# Substitutions in a minibinder against a Campylobacterota lipocalin-domain protein

The target is a lipocalin/cytosolic fatty-acid binding domain-containing protein from Campylobacterota.

Target sequence: MKFLFLTIFFSSSIFANTLVDIKKFSGLWYEIARIENSFQTSCVASSVEYKLQENNTYDVYNRCFENELNGKLIEYNGFAKLENNQLFMRYFFIFRASYKIEYLNDYKTAVVSNDDYSNLWIMSRTPNIDKNELKKILDDLKNKMDISKLIFTKLDPKGRYK

Starting binder sequence: SLTIAQLNIMIPFIKDYAAEGNLSESVAAKMISITKAVRDGDPSAQAKMDALEDEAEAMGDESDEGVDEFDELSAPQQMRRFLKAVRLLRAKL

In silico complex, binder last:
């Protein structure tokens, strides 16, 4: 019996060095969990939509419902550019943010965060996530941040986002 | 509407910039007041915007050409960038 592994640093390096395909990353993502921030304090069933444009940038639509699933739709838009697995966001021509795509599983599940983990989202193409995959994501994140700060988003199981 | 929601979301962004020292608190308060007046269709909105523009002009009329980072702008440049953004949003109302 041998415990010599090739899973040491290659899986992390391979994932980190693989360029995200701008077309495959585009479209709708449901928020599974977030770190609380000043612009989502009333949000449930949050989602983001990256609409790919001809110039290879995104029109971005952020959506949520106010306080409850049957609440008022809150929707605003921005702009994003994807370079080297980094999303460069702009809102209202003045506010900028930059988020790294830290985890991406076959374009079905993603984790995006800023450098100090004061902003982070766990995202999925569906209004749910596999429990074993979520556990793996959380186990990895607890080495980098205080995961007790995560808010698990209340989602419509039928996937209503607007 | 989409434009109303964008005006609402501007307020916490302005507050966060001021809290982090990237925008002075006095300028942030004026920006928030203008944003609310525009959102609400308050007839004082234009006068508030004109007052902020006059303040920026009195402090300096330098171009911010090529400067992309809002927190690297001088106070009058921040005021003008904000007024441009709010005017564009107001035009969509």
């Amino acid at each position: 019996m041998k415990f010599l592994f090739l899973t040491i640093f290659f899986s992390s390096s391979i994932f980190a060095n693989t360029l995200v395909d701008i077309k495959k990353f585009s479209g709708l993502w449901y928020e599974i969990a977030r770190i609380e921030n000043s612009f989502q304090t009333s949000c449930v069933a949050s989602s983001v939509e990256y609409k790919l444009q001809e110039n290879n940038t995104y029109d971005v639509y952020n959506r949520c419902f106010e306080n409850e699933l049957n609440g008022k739709l809150i929707e605003y838009n921005g702009f994003a550019k994807l370079e080297n697995n980094q999303l460069f966001m702009r809102y209202f021509f003045i506010f900028r943010a930059s988020y790294k795509i830290e985890y991406l599983n076959d374009y079905k599940t993603a984790v995006v965060s800023n450098d100090d983990y004061s902003n982070l989202w766990i995202m999925s193409r569906t209004p749910n996530i596999d429990k074993n995959e979520l556990k793996k994501i959380l186990d990895d994140l607890k080495n980098k941040m205080d995961i007790s700060k995560l808010i698990f988003t209340k989602l419509d199981p039928k996937g209503r986002y607007k | 509407s989409l434009t109303i929601a964008q005006l609402n979301i501007m307020i916490p962004f302005i507050k966060d910039y001021a809290a982090e020292g990237n925008l002075s608190e006095s300028v942030a308060a004026k920006m928030i007041s203008i944003t609310k007046a525009v959102r609400d269709g308050d007839p004082s909105a234009q006068a508030k915007m004109d007052a902020l523009e006059d303040e920026a002009e009195a402090m300096g009329d330098e171009s911010d050409e090529g400067v992309d980072e809002f927190d690297e702008l001088s106070a009058p440049q921040q005021m003008r960038r904000f007024l441009k953004a709010v005017r564009l949003l107001r035009a969509k109302l």

All structures and binding effects described here come from computational prediction rather than measurement.

(1) D68Y replaces a binder loop aspartate that only grazes target Arg90 and Arg96. In the prediction, the mutant looks like a step backward, and the starting design remains the incumbent. The variant cannot be placed reliably on the target, so its contacts are unknown. Losing a negative charge near these arginines may be the cost, as may fitting a bulky ring into the loop.

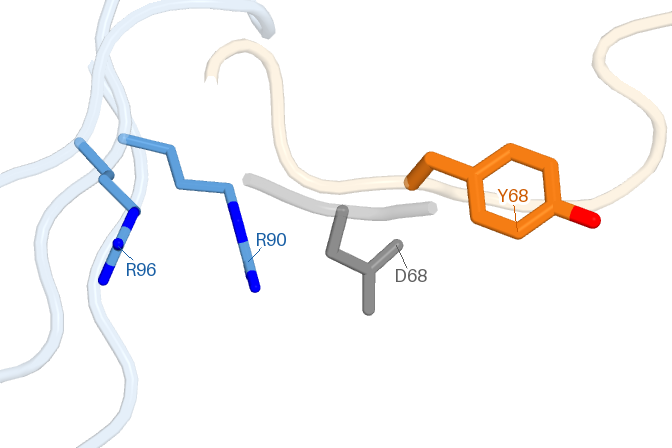
D68Y beside target Arg90 and Arg96, with the old side chain in gray, the new one in orange and target residues in blue. Dashes in these pictures mark polar contacts in a single prediction; only those that persist from model to model count as bonds in the text.

(2) L2N changes a leucine at the start of binder helix 1 that rests against target Glu75. Modeling suggests that the binder gains affinity, and the variant becomes the incumbent. Asn2 makes only marginal contact with Glu75, and binder Gln6 loses its hydrogen bond to target Asn77, so the contacts do not explain the gain. A short polar side chain may suit a helix end next to a charged residue.

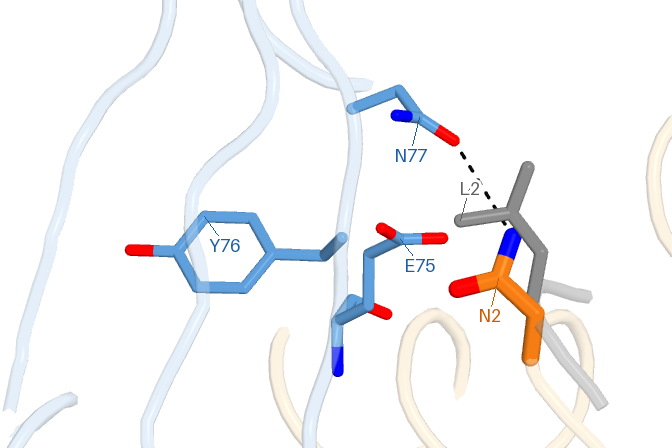
L2N with target Glu75, Tyr76 and Asn77.

(3) N2Q adds a methylene group to the binder asparagine that now brushes target Glu75. The substitution is predicted to weaken binding, and Asn2 stays. Gln2 forms a hydrogen bond to the Glu75 backbone, which shows that an added bond need not improve a design. The longer side chain may cost more to hold in place.

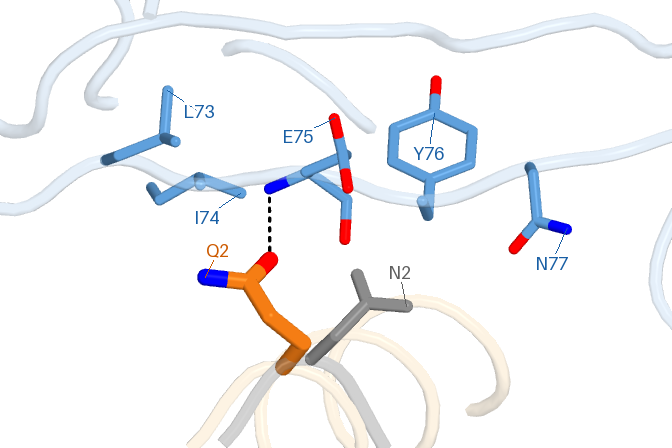
N2Q with the target segment from Leu73 to Asn77.

(4) E25P puts proline into binder helix 2, replacing a glutamate that has no persistent contact with the target. The modeled mutant looks like a wash and is not kept. Pro25 also stays off the interface, and the helix apparently tolerates its rigid backbone here.

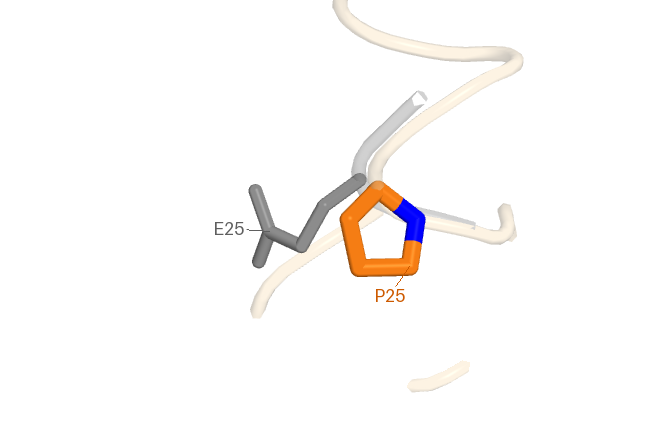
E25P, with no target residue near enough to draw.

(5) I14L moves the branch point of a binder helix 1 side chain that lies against target Phe95. Modeling suggests that the binder loses affinity, so Ile14 is retained. Leu14 still touches Phe95, leaving no lost contact to account for the result. The shape of isoleucine may fit the ring more closely.

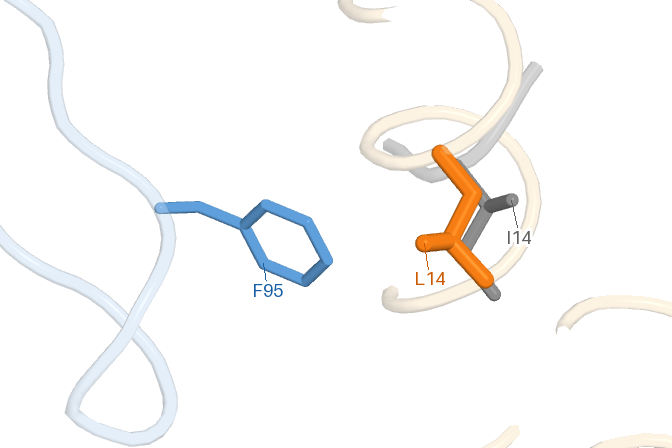
I14L beside target Phe95.

(6) D71S removes a binder loop carboxylate that forms a salt bridge with target Arg96. The substitution is predicted to leave binding about as it is, and the incumbent stands. Ser71 has no lasting target contact and binder Glu69 stops leaning on Arg96, but binder Asp68 gains a backbone hydrogen bond to that arginine. The loop may compensate by rearranging.

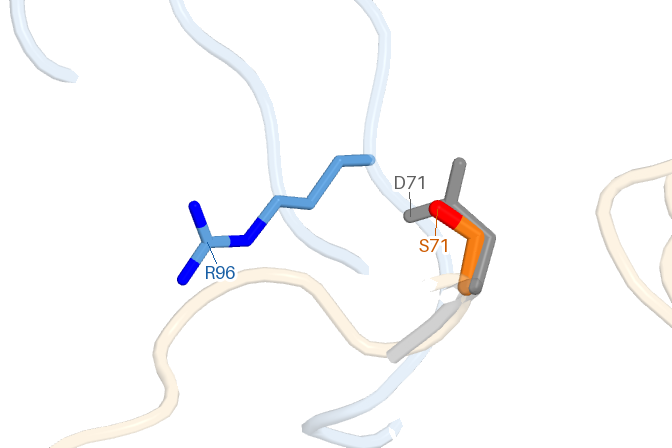
D71S beside target Arg96.

(7) M10W places an indole in binder helix 1, where methionine contacts target Phe92. The mutant looks like a setback in the model and is dropped. Trp10 contacts the same phenylalanine and gains no new partner. Its rigid ring is probably too bulky for a space that suits an aliphatic chain.

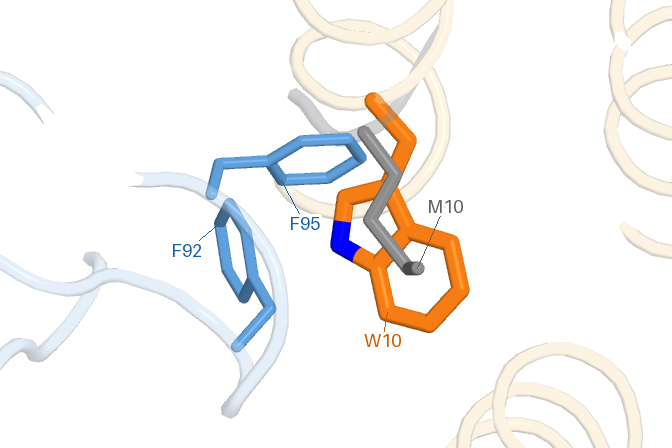
M10W with target Phe92 and Phe95.

(8) F13S exchanges a binder helix 1 ring, nestled against target Tyr91, Phe92 and Phe95, for a small polar group. Modeling suggests a large loss of affinity, and Phe13 stays. No reliable bound arrangement emerges for the variant. The phenyl ring likely anchors the binder in this aromatic cluster, which serine cannot fill.

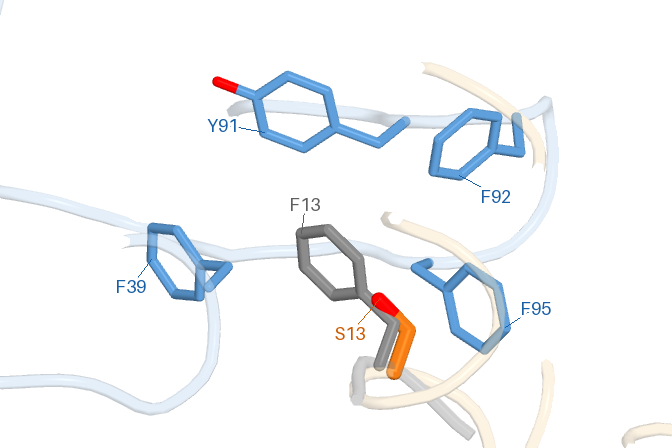
F13S laid onto the earlier design's pose, with target Phe39, Tyr91, Phe92 and Phe95.

(9) A19K adds a positive charge to binder helix 1 at an alanine with no stable target contact. The substitution leaves predicted binding essentially unchanged and is not adopted. Lys19 finds no partner either, which probably explains why its size and charge matter little.

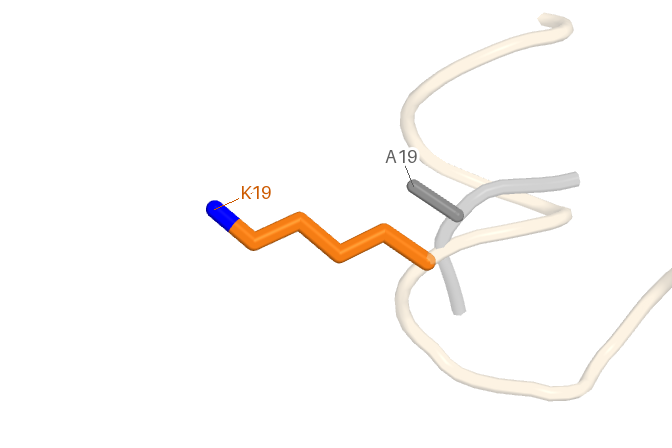
A19K, with no target residue within drawing range.

(10) F13Y adds a hydroxyl to the binder ring that meets target Tyr91, Phe92 and Phe95. The computed result looks like a step backward, and Phe13 is again retained. Tyr13 keeps those partners and also reaches target Phe39, so the contacts alone do not explain the loss. A plausible cause is the penalty for burying a polar hydroxyl among nonpolar rings.

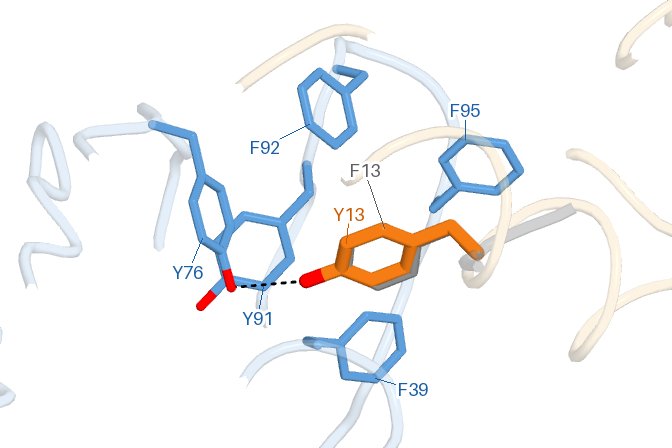
F13Y among target Phe39, Tyr76, Tyr91, Phe92 and Phe95.

(11) Q6R lengthens and charges a binder helix 1 side chain that lies across target Tyr76 and Phe92. Modeling suggests that the binder retains about the same affinity, and the incumbent is unchanged. Arg6 touches both rings, presumably because its aliphatic stem serves much as that of glutamine does.

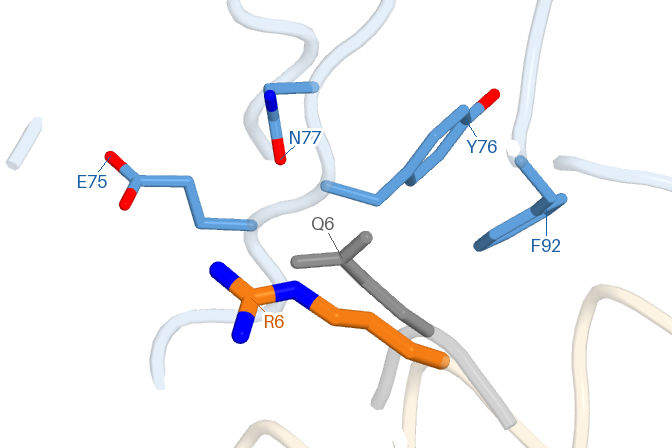
Q6R with target Glu75, Tyr76, Asn77 and Phe92.

(12) P12A replaces a proline within binder helix 1 that contacts target loop residues Ser38 and Phe39. The substitution is predicted to strengthen binding greatly and joins L2N in the incumbent. Ala12 keeps both contacts, while binder Gln6 gains a hydrogen bond to the backbone of target Glu75 and binder Met10 reaches target Phe95. Alanine restores the backbone amide hydrogen that proline lacks, which probably lets a more regular helix settle against the target along its length.

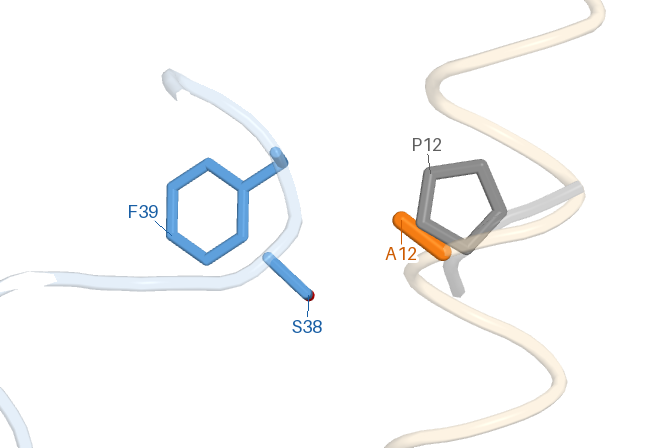
P12A beside target Ser38 and Phe39.

(13) A75N introduces an amide in binder helix 4, at an alanine that does not consistently touch the target. The modeled mutant looks like an improvement and becomes the incumbent. Asn75 also stays clear of the target, but binder Tyr17 gains a hydrogen bond to the backbone of target Ile94, and binder Met10 loses target Phe95. Binder Glu69 trades its contact and salt bridge with target Arg96 for contact with target Phe79 and a backbone hydrogen bond to target Arg90. The benefit appears indirect, perhaps through reshaping of the preceding loop.

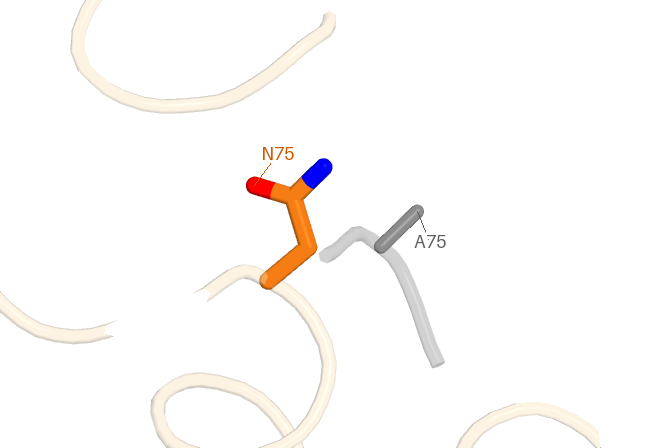
A75N, with no target residue close enough to show.

(14) R81M neutralizes a binder helix 4 arginine that sits near the like charge of target Arg90, lies against target Phe93 and hydrogen bonds to the Phe93 backbone. Modeling suggests that affinity holds about level, and Arg81 stays. Met81 contacts target Phe93 and Ile94, and binder Met10 regains target Phe95. Reduced repulsion and added nonpolar contact may simply offset the lost hydrogen bond.

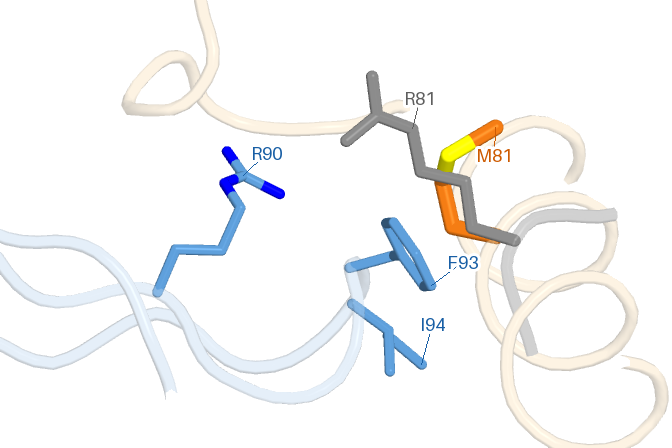
R81M with target Arg90, Phe93 and Ile94.

(15) M10L puts a branched side chain where the binder methionine meets target Phe92. The substitution has little effect on predicted binding and is not carried forward. Leu10 touches target Phe92 and Phe95, and binder Phe82 reaches target Ile94. Elsewhere in the binder, Gln6 leaves Phe92, Gln78 leaves Ile94, and Tyr17 loses its bond to the Ile94 backbone. These changes seem to cancel, suggesting that either medium-sized aliphatic residue fits.

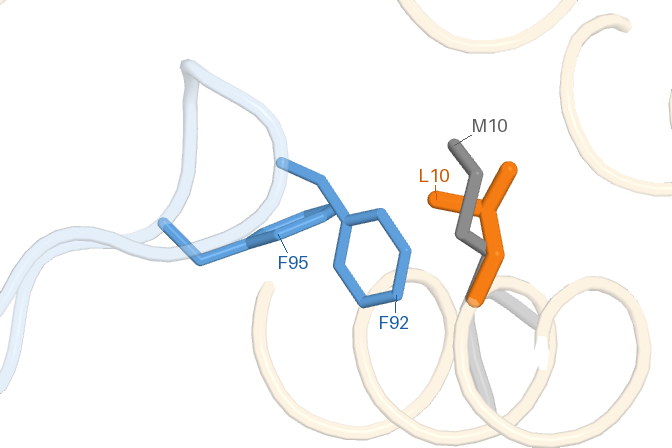
M10L with target Phe92 and Phe95.

(16) Y17E replaces a binder helix 1 tyrosine that rests on target Phe95 and hydrogen bonds to the backbones of target Ile94 and Arg96. The mutant looks like a step down in predicted binding and is discarded. Glu17 still touches Phe95 but makes neither bond. It probably lacks the reach and donor hydroxyl required, and it brings a charge to a nonpolar surface.

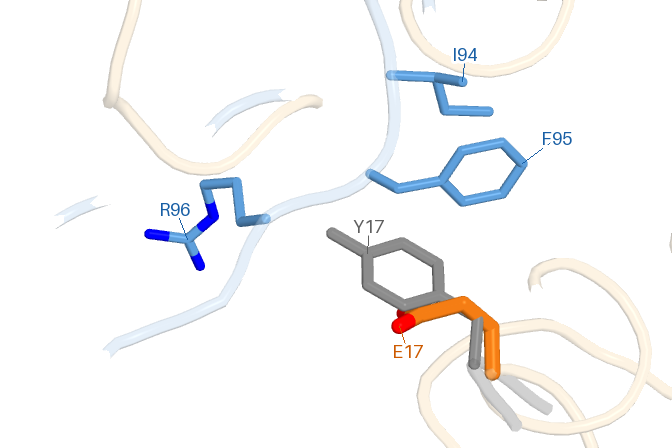
Y17E with target Ile94, Phe95 and Arg96.

(17) Q78W enlarges a binder helix 4 residue that abuts target Ile94. Modeling suggests that the binder loses affinity, and Gln78 stays. Trp78 contacts target Ile94 and Phe95, while binder Met10 gains Phe95 and binder Phe82 gains Ile94. Binder Tyr17 loses its bond to the Ile94 backbone, but M10L sheds the same bond without a net penalty, so that is an incomplete explanation. The indole may crowd the interface.

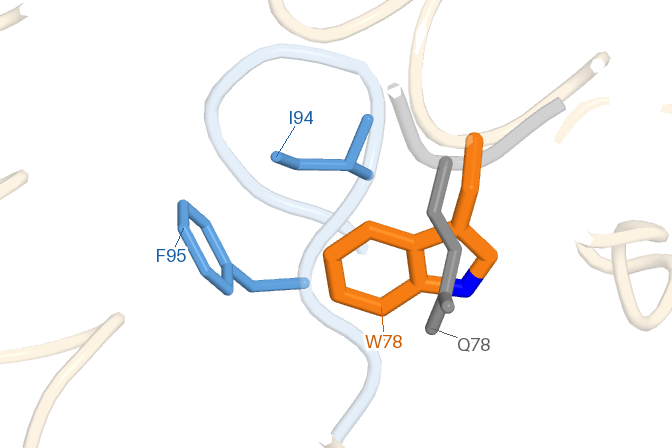
Q78W beside target Ile94 and Phe95.

The best design overall is L2N+P12A+A75N. It is predicted to bind far better than the starting design, and its interface is modeled with confidence.

Final binder sequence: SNTIAQLNIMIAFIKDYAAEGNLSESVAAKMISITKAVRDGDPSAQAKMDALEDEAEAMGDESDEGVDEFDELSNPQQMRRFLKAVRLLRAKL

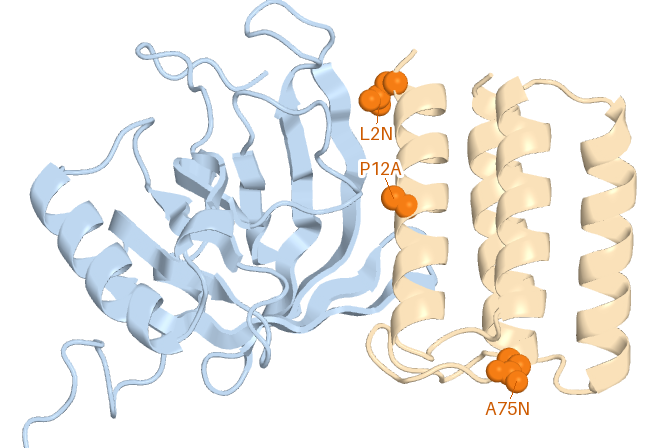
The final complex, with the target in pale blue, the binder in pale orange and the L2N+P12A+A75N side chains as orange spheres.

The predictions favor a binder that covers the target's largely aromatic stretch from Tyr91 to Phe95 with closely fitting side chains. Binder helix 1 appears to carry the interface. It does best with phenylalanine at 13, isoleucine at 14, methionine or leucine at 10, and tyrosine at 17 to combine ring contact with hydrogen bonds to the target backbone. Alanine in place of proline at binder position 12, opposite target Ser38 and Phe39, gives the largest predicted gain. Binder helix 4 covers target Phe92, Phe93 and Ile94, while binder loop residue Phe70 lies across the target strands around Phe79 and Phe88, although no trial probes it. Asparagine is favored at binder positions 2 and 75, possibly for its effect on local conformation.

The predictions disfavor tryptophan at binder positions 10 and 78, serine or tyrosine at 13, leucine at 14, glutamate at 17, glutamine at 2 and tyrosine at 68. The substitutions tried at binder positions 6, 19, 25, 71 and 81 make little difference. Overall, modeled binding appears to benefit more from a regular helix and a precise nonpolar fit than from added bulk.